# Mutating a minibinder against an ABM domain-containing protein

The target was an ABM domain-containing protein.

Target sequence: MLILIAKFRTKPERRKQMMEMSRGMLEPSRGEEGCIVYEFLRDPFDPDSFTFYEKWRSRKDLDLHFEMPHFKEFEKTFPDMIDGPESVVAYEVSGESVIA

Starting binder sequence: SANLTPEERDEAAKLRNHANHLVIRKTFKADVLAEEAGEAGNAEGAEEMRALIAELQELIRQLEAEAEKELPDKAVLEDLKEQIKEVVEQLQ

Predicted starting complex, target first:
């Protein structure tokens, strides 16, 4: 199981477009067989700071996600809309326990 | 900076962001290829992709370092941009 945390800052003038595009990723990504969690998060104290929080069954399923039409459409404009590079960290986990 | 126009800075930042996004995608692809090589023997494909990723990351670092200089060399920036585009094409 893979946890992916992608962080970025959007250009202020592209904030509304980024929110709309990122919201549009949720349903299609959650419909992928290998997708366990797919969330779009916003920093309540920085309106241009965003996070995708994702869980994937495997690295192969995440690689398949990058080939999906909804991801390819998203990536056409995403790099042009951000201030500085996005940060992506992956955590390879052997399991998890639900505490609460 | 004062030595690059806003348009020149924006162009460099966009190329950097596109290249960095490709680095992210291809890093996971290389990992999948390496795992499958343990089952099917395609280690050369994963190693070649990882070498191109490392080259692209270094070119991105050089582009950012030059662009941040007080007096950037525009010929160096243009050469770095062309090298980045070439590696991006090889990775795609």
């Amino acid at each position: 199981m893979l946890i992916l945390i992608a962080k970025f800052r959007t250009k202020p003038e592209r904030r509304k477009q980024m929110m709309e595009m990122s919201r549009g990723m949720l349903e299609p990504s959650r419909g992928e067989e290998g997708c366990i969690v797919y969330e779009f998060l916003r920093d309540p104290f920085d309106p241009d700071s965003f996070t995708f929080y994702e869980k994937w069954r495997s690295r192969k399923d995440l690689d398949l996600h990058f080939e999906m039409p909804h991801f390819k459409e998203f990536e056409k404009t995403f790099p042009d809309m951000i201030d500085g590079p996005e940060s992506v960290v992956a955590y390879e986990v052997s399991g998890e326990s639900v505490i609460a | 900076s004062a030595n690059l126009t806003p348009e020149e800075r924006d162009e460099a930042a966009k190329l950097r962001n596109h290249a960095n996004h490709l680095v992210i995608r291809k890093t996971f692809k290389a990992d999948v290829l390496a795992e499958e090589a343990g089952e099917a023997g395609n280690a050369e494909g994963a190693e070649e992709m990882r070498a191109l990723i490392a080259e692209l990351q270094e070119l991105i670092r050089q582009l950012e370092a030059e662009a941040e200089k007080e007096l950037p060399d525009k010929a160096v920036l243009e050469d770095l941009k062309e090298q980045i585009k070439e590696v991006v094409e090889q990775l795609q």

Nothing here was measured in an experiment: every structure and every effect on binding was a computed prediction.

## Variant 1: tryptophan in place of Arg25, methionine in place of Phe28

The predicted binding call for the binder with Trp25 and Met28 was a loss against the incumbent, the best design so far, which remained the starting sequence. Tryptophan kept arginine's packing against target Phe66 and Phe71 but lost its salt bridge to Glu75. Methionine retained target Leu62 and Phe66, exchanging Leu2, Leu4 and Ala90 for Arg59. Either mutation could have been responsible.

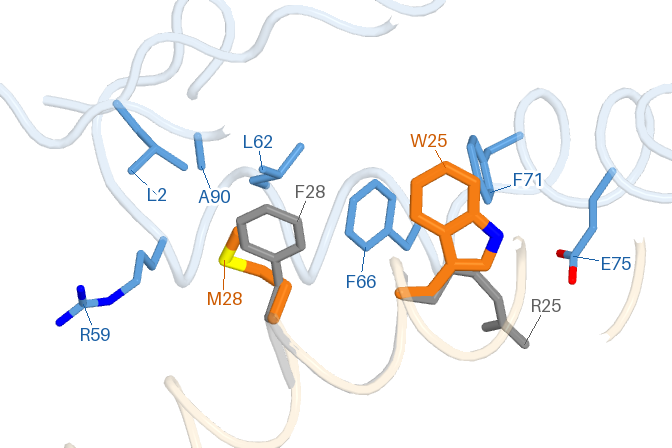
Binder Trp25 and Met28 near target Leu62, Phe66, Phe71 and Glu75, with old side chains gray, new ones orange and target residues blue. Throughout, dashed lines are the polar contacts of just the one model drawn; the text follows the consensus of the predictions, so the two can differ.

## Variant 2: aspartate in place of Asn20, isoleucine in place of Glu35

Predicted affinity with Asp20 and Ile35 declined from the incumbent's. Asn20 had hydrogen-bonded to the backbone of target Glu86, whereas aspartate, lacking an amide donor, only grazed Pro85. Isoleucine removed a negative charge near target Glu92 but scarcely reached Arg59. Any relief of repulsion apparently failed to compensate, and neither mutation was kept.

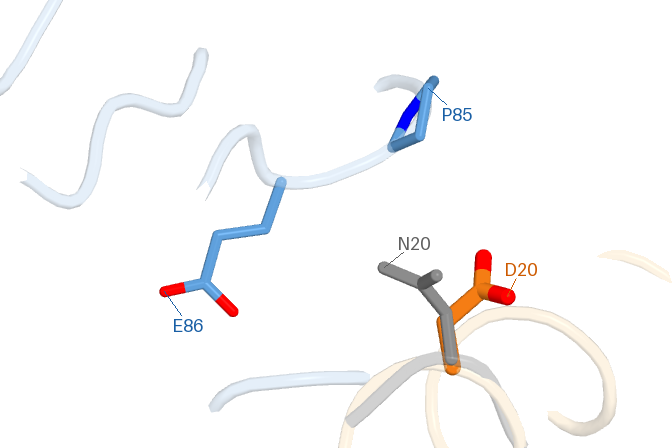
Aspartate in place of binder Asn20, beside target Pro85 and Glu86.

## Variant 3: serine in place of Asp10, glutamate in place of Ile24

For the Ser10 and Glu24 variant, modelled binding deteriorated sharply, and no reliable placement on the target emerged. In the incumbent, Asp10 paired with target Lys11, and Ile24 rested against target Glu86 and Val88. A carboxylate beside another acid and a hydrophobic valine was plausibly a poor fit, although its effect was not isolated.

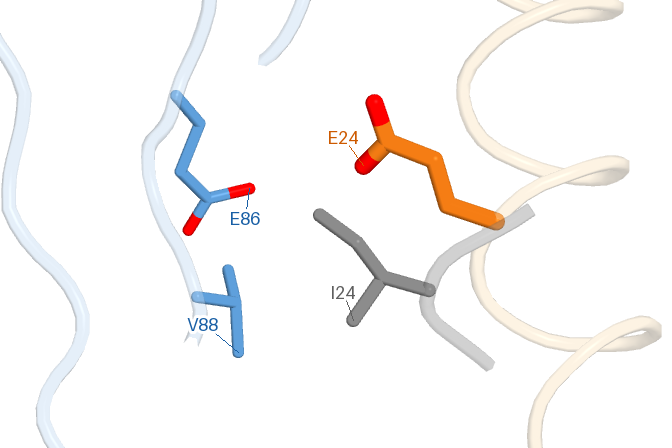
Glutamate in place of binder Ile24, with target Glu86 and Val88.

## Variant 4: glutamine in place of Asp10, asparagine in place of Arg25

The computed affinity conferred by Gln10 and Asn25 trailed the incumbent's. Glutamine gave up the salt bridge to target Lys11 and found no lasting partner. Asparagine still met target Phe66 and Phe71, but offered Glu75 a neutral hydrogen bond where arginine had offered an opposite charge. Reduced charge pairing may have contributed, with neither position clearly to blame.

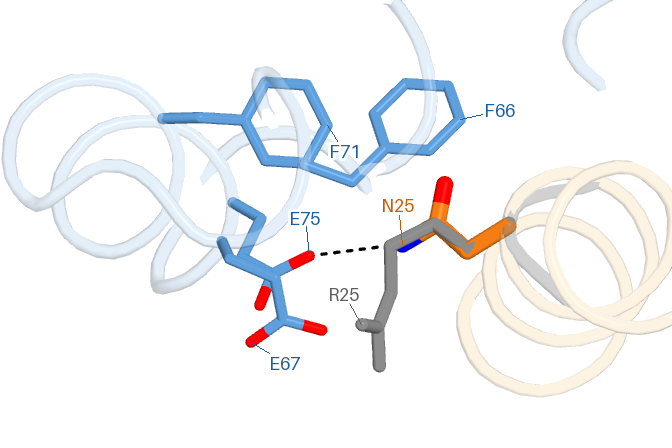
Asparagine in place of binder Arg25, near target Phe66, Phe71 and Glu75.

## Variant 5: proline in place of Arg16, asparagine in place of Asp31

The binding prediction for Pro16 with Asn31 was a large loss, with no dependable bound structure. Arg16 had lain against target Gly84 and Pro85, and Asp31 had formed a salt bridge with target Arg59. Asparagine removed that negative charge. Proline, which lacks the backbone hydrogen needed for helical bonding, may have distorted the binder's first helix, which carried the interface.

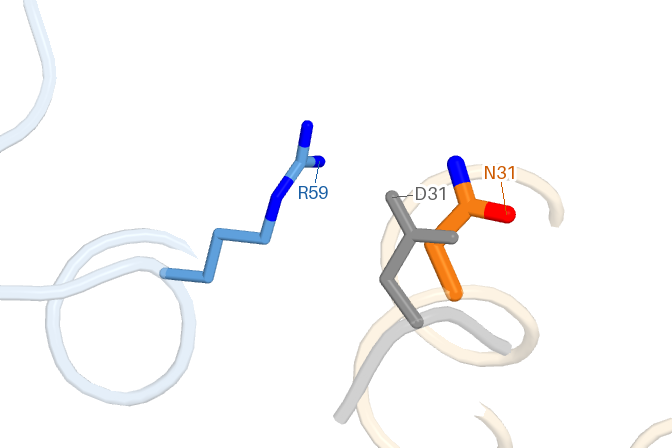
Asparagine in place of binder Asp31, with target Arg59.

## Variant 6: methionine in place of Asn20, tyrosine in place of His21

With Met20 and Tyr21, expected affinity fell below the incumbent's. Methionine lost the hydrogen bond to the target's Glu86 backbone and made no stable contact. Tyrosine spread across target Phe71, Glu75, Phe78 and Pro79, but sacrificed histidine's hydrogen bonds to Glu75 and Glu86. Broader packing seemed an inadequate substitute for the polar interactions.

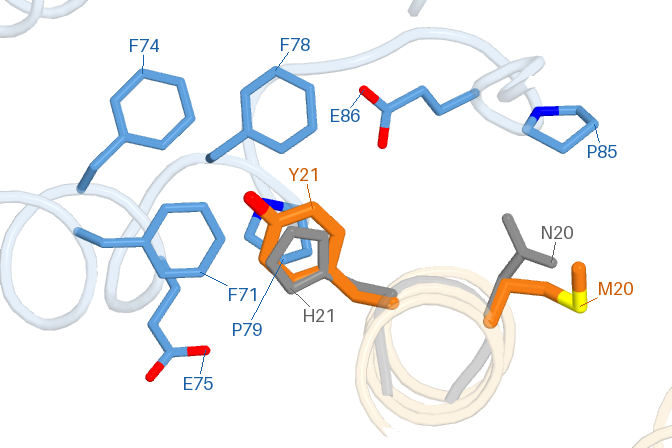
Binder Met20 and Tyr21 among target Phe71, Glu75, Phe78, Pro79 and Glu86.

## Variant 7: arginine in place of His21, aspartate in place of Glu35

For the Arg21 and Asp35 variant, binding was predicted to improve, and it became the incumbent. Arginine turned histidine's hydrogen bonds with target Glu75 and Glu86 into salt bridges while lying against Phe78 and Pro79. A long side chain with a positive tip appeared well suited to this nonpolar patch flanked by acids. The shorter Asp35 no longer sat near the like charge of target Glu92, which may also have helped.

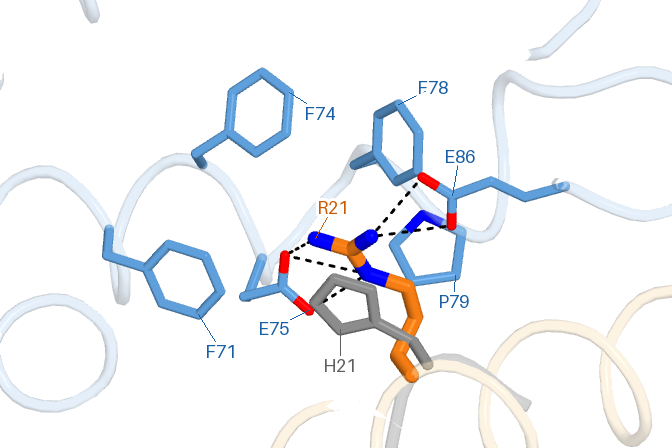
Arginine in place of binder His21, with target Glu75, Phe78, Pro79 and Glu86.

## Variant 8: glutamine in place of Arg25, tyrosine in place of Asp31

The modelled affinity conferred by Gln25 and Tyr31 roughly equalled that of the incumbent, which was retained. Glutamine preserved packing with target Phe66 and Phe71 and hydrogen-bonded to Glu75. Tyrosine leaned on target Arg59, as binder Val32 now did too. Both mutated positions lost their salt bridges, suggesting that these were replaceable in this combination.

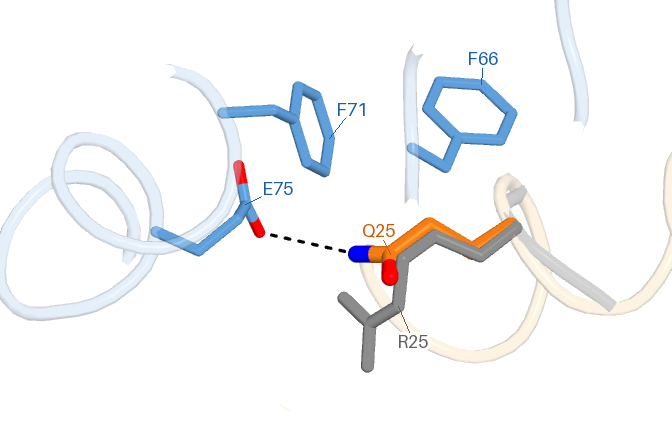
Glutamine in place of binder Arg25, beside target Phe66, Phe71 and Glu75.

## Variant 9: tyrosine in place of Arg21, threonine in place of Glu36

The computed binding call for Tyr21 with Thr36 was a heavy loss. Tyrosine covered target Phe71, Glu75, Phe78 and Pro79 but could not reproduce arginine's salt bridges to Glu75 and Glu86. Threonine, short and neutral, lost the pairing with target Lys60. The missing charges were a likely cause, and a new bridge from binder Arg25 to target Glu67 did not rescue the variant.

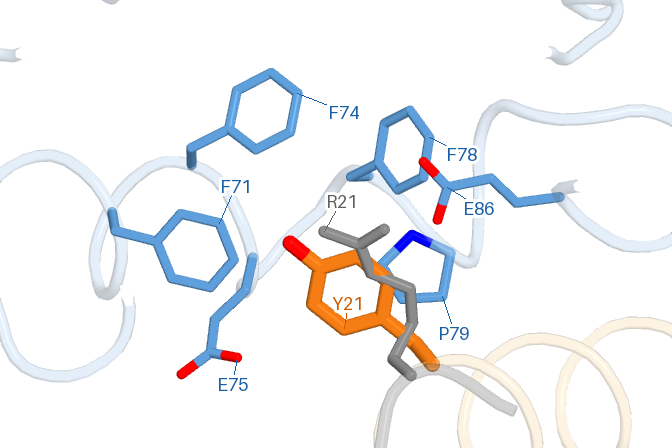
Tyrosine in place of binder Arg21, among target Phe71, Glu75, Phe78 and Glu86.

## Variant 10: glycine in place of Arg21, lysine in place of Glu39

For the Gly21 and Lys39 variant, predicted binding worsened greatly. Glycine erased arginine's salt bridges and packing, and binder His18 also let go of target Pro79 and Asp80. Binder position 39 had no persistent target contact with either side chain, so suspicion fell mainly on glycine, which also tends to destabilize helices.

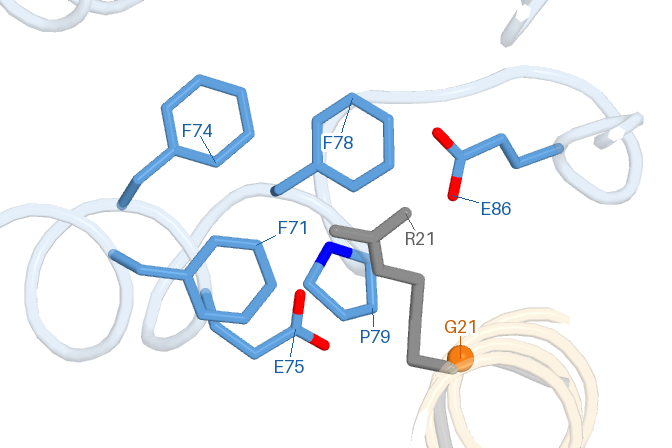
Glycine in place of binder Arg21, with target Glu75, Phe78, Pro79 and Glu86.

## Variant 11: leucine in place of Arg21, tyrosine in place of Lys29

The affinity expected from Leu21 and Tyr29 lagged far behind the incumbent's. Leucine touched target Glu75 and Pro79, and tyrosine stayed against target Asp63, but the salt bridges at both positions disappeared. Simply covering these acidic sites appeared to be worth much less than matching their charge.

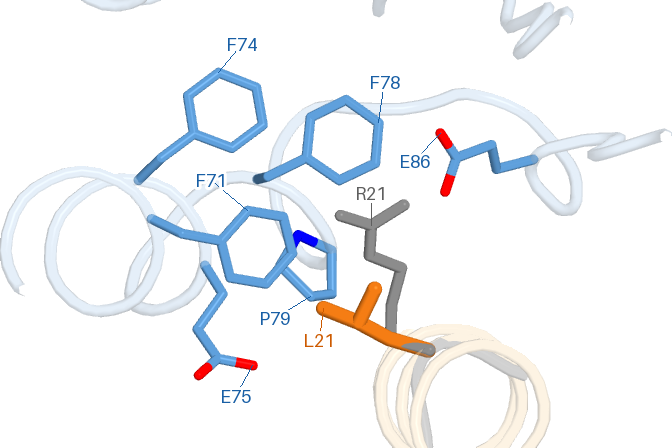
Leucine in place of binder Arg21, near target Glu75, Pro79 and Glu86.

## Variant 12: leucine in place of Phe28, lysine in place of Glu64

Computed affinity with Leu28 and Lys64 improved over the incumbent's, and both mutations were carried forward. Phenylalanine had reached target Leu2, Leu4 and Ala90 as well as Leu62 and Phe66. Leucine instead settled against the target's helical Arg59, Leu62, Asp63 and Phe66, where a compact hydrophobic group may have fitted more comfortably. On the binder's second helix, Glu64 had only brushed target Pro85. Lys64 made no lasting contact, though its charge could have favored this acid-rich surface.

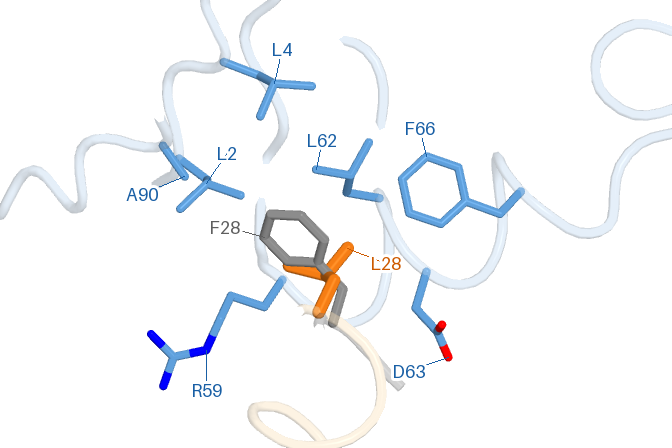
Leucine in place of binder Phe28, with target Leu2, Leu4, Arg59, Leu62, Asp63 and Phe66.

## Variant 13: arginine in place of Lys14, tyrosine in place of Arg21

For the Arg14 and Tyr21 variant, modelled binding deteriorated severely, and the binder could not be placed with confidence. Lys14 had rested on target Asp80, and arginine conserved its charge. Tyrosine removed the charge that had engaged target Glu75 and Glu86, making it the likelier cause given the earlier tyrosine variants.

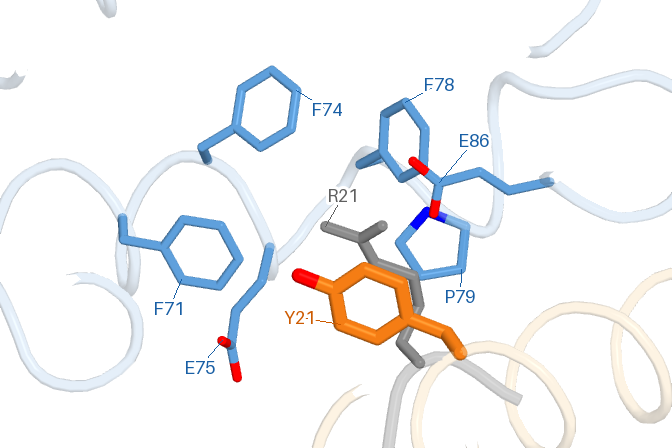
Tyrosine in place of binder Arg21, with target Glu75, Phe78 and Glu86.

## Variant 14: leucine in place of Ala37, lysine in place of Met49

The predicted affinity conferred by Leu37 and Lys49 exceeded the incumbent's, so this variant took over. Position 37 lay on the binder's first helix and position 49 on its second, and neither held a target contact before or after. Elsewhere, binder Asp10 lost its bridge to target Lys11, and binder Lys14 left target Asp80. The contacts did not explain the gain.

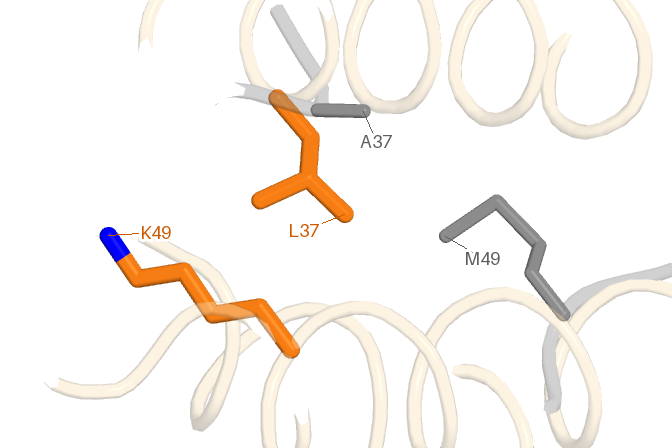
Leucine in place of Ala37 and lysine in place of Met49 on the binder, with no target residue near enough to draw.

## Variant 15: lysine in place of Leu28, aspartate in place of Lys29

The binding prediction for Lys28 with Asp29 was a steep loss, and the bound arrangement was uncertain. Lysine introduced a charge where leucine had nestled against target Leu62 and Phe66. Aspartate reversed the charge that had paired with target Asp63. Both burying a charge and bringing acids together could have been costly.

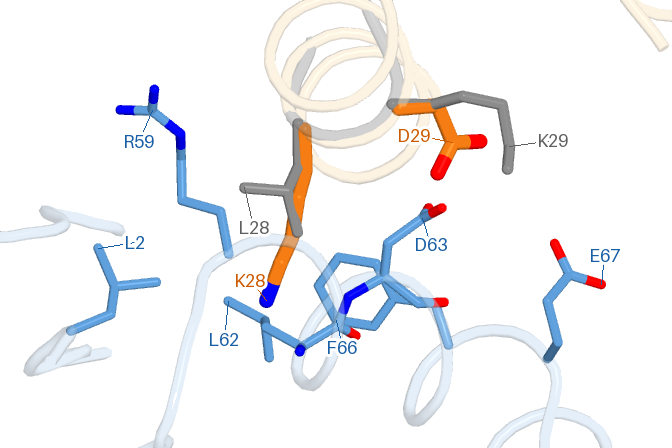
Binder Lys28 and Asp29 overlaid on the earlier design's pose, near target Leu62, Asp63 and Phe66.

## Variant 16: asparagine in place of Arg21, proline in place of Arg25

Expected affinity with Asn21 and Pro25 dropped far below the incumbent's, and no trustworthy complex emerged. Both arginines had formed salt bridges with target Glu75 while packing against nearby phenylalanines. Asparagine lacked their reach and charge, and proline may additionally have kinked the middle of the binding helix.

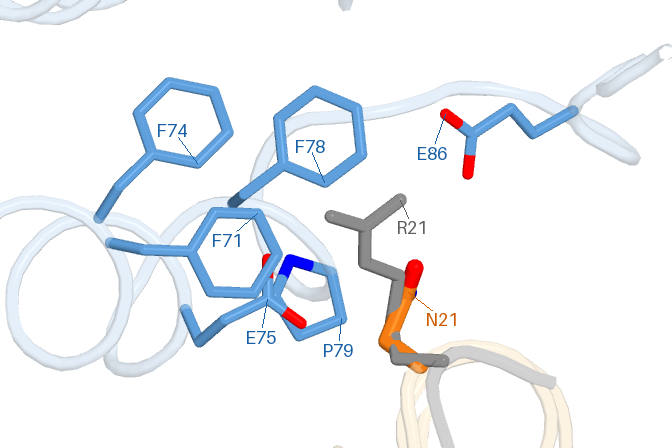
Asparagine in place of binder Arg21, overlaid on the earlier design's pose with target Glu75, Phe78 and Glu86.

## Variant 17: asparagine in place of Arg25, glutamate in place of Leu28

For the Asn25 and Glu28 variant, binding was computed to weaken greatly. Asparagine held on to target Phe66 but lost Phe71 and Glu75. Glutamate kept leucine's neighbors and formed a salt bridge with target Arg59, which also gained binder Asp31 as a partner while losing Asp35. The new pairing probably could not offset a carboxylate pressed against target Leu62 and Phe66, together with the contacts lost at position 25.

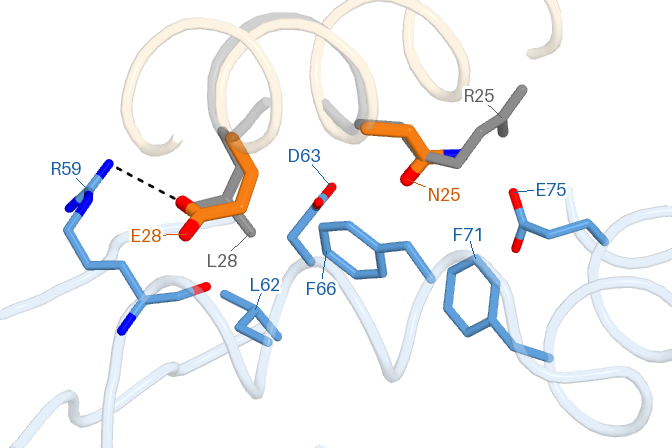
Binder Asn25 and Glu28 with target Arg59, Leu62, Phe66, Phe71 and Glu75.

## Variant 18: glutamate in place of Arg21, aspartate in place of Glu36

The modelled affinity conferred by Glu21 and Asp36 trailed the incumbent's by a wide margin. The binder shifted on the target, and neither new residue kept a stable contact. Glutamate was presumably repelled by target Glu75 and Glu86. Aspartate conserved its predecessor's charge yet lost target Lys60, perhaps through shorter reach or the shift itself.

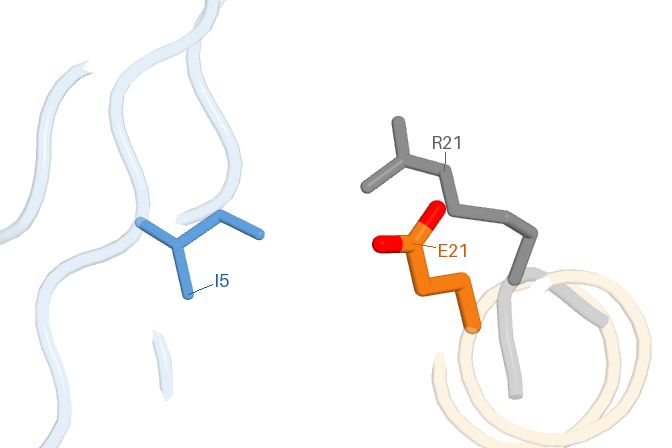
Glutamate in place of binder Arg21, with the old binder overlaid on the new pose and target Ile5 drawn.

## Variant 19: serine in place of Thr5, glutamate in place of Ala75

The predicted binding call for the binder with Ser5 and Glu75 was essentially no change, and the incumbent stayed. Position 5 sat in a binder loop and position 75 on its third helix. Neither engaged the target before or after, consistent with the neutral outcome.

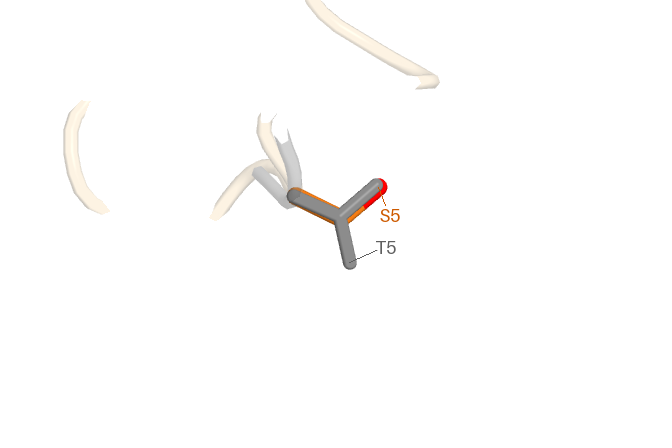
Serine in place of binder Thr5, with no target residue near enough to draw.

## The resulting design

Variant 14 was the best overall, with a confidently modelled interface and far better predicted binding than the start. It carried arginine in place of His21, leucine in place of Phe28, aspartate in place of Glu35, leucine in place of Ala37, lysine in place of Met49 and lysine in place of Glu64. These arrived in pairs, so none earned individual credit.

Final binder sequence: SANLTPEERDEAAKLRNHANRLVIRKTLKADVLADELGEAGNAEGAEEKRALIAELQELIRQLKAEAEKELPDKAVLEDLKEQIKEVVEQLQ

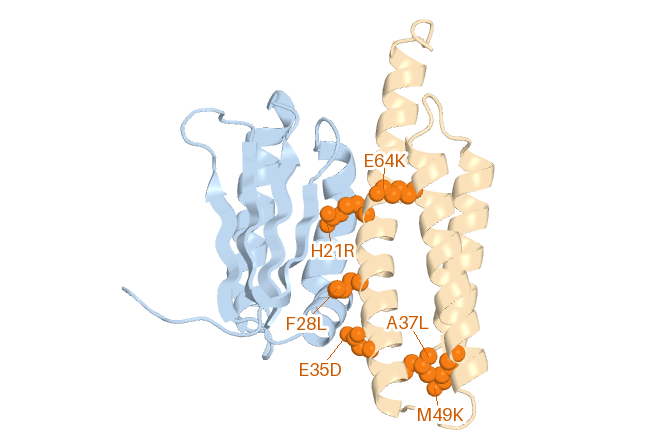
The final complex, with the target pale blue, the binder pale orange and side chains that differ from the start as orange spheres.

## What this target wants from a binder

The predictions favored an unbroken helix combining matched charges with hydrophobic packing. The clearest preference was for arginine at binder position 21, bridging target Glu75 and Glu86 while resting on Phe78 and Pro79. Position 28 appeared to suit a compact hydrophobic residue, leucine, against target Leu62 and Phe66. Position 25 suited a long polar side chain reaching target Phe66, Phe71 and Glu75: arginine, or glutamine when accompanied by binder Tyr31.

Around this center, binder Lys29, Asp35 and Glu36 paired with target Asp63, Arg59 and Lys60, respectively. Binder Asn17 and His18 hydrogen-bonded to the target's Pro79 backbone and Asp80, while binder Ile24 and Val32 supplied nonpolar packing.

The predictions disfavored variants with a neutral or acidic residue at position 21, a charge at 24 or 28, a lost salt bridge at 29 or 36, or proline within the binding helix.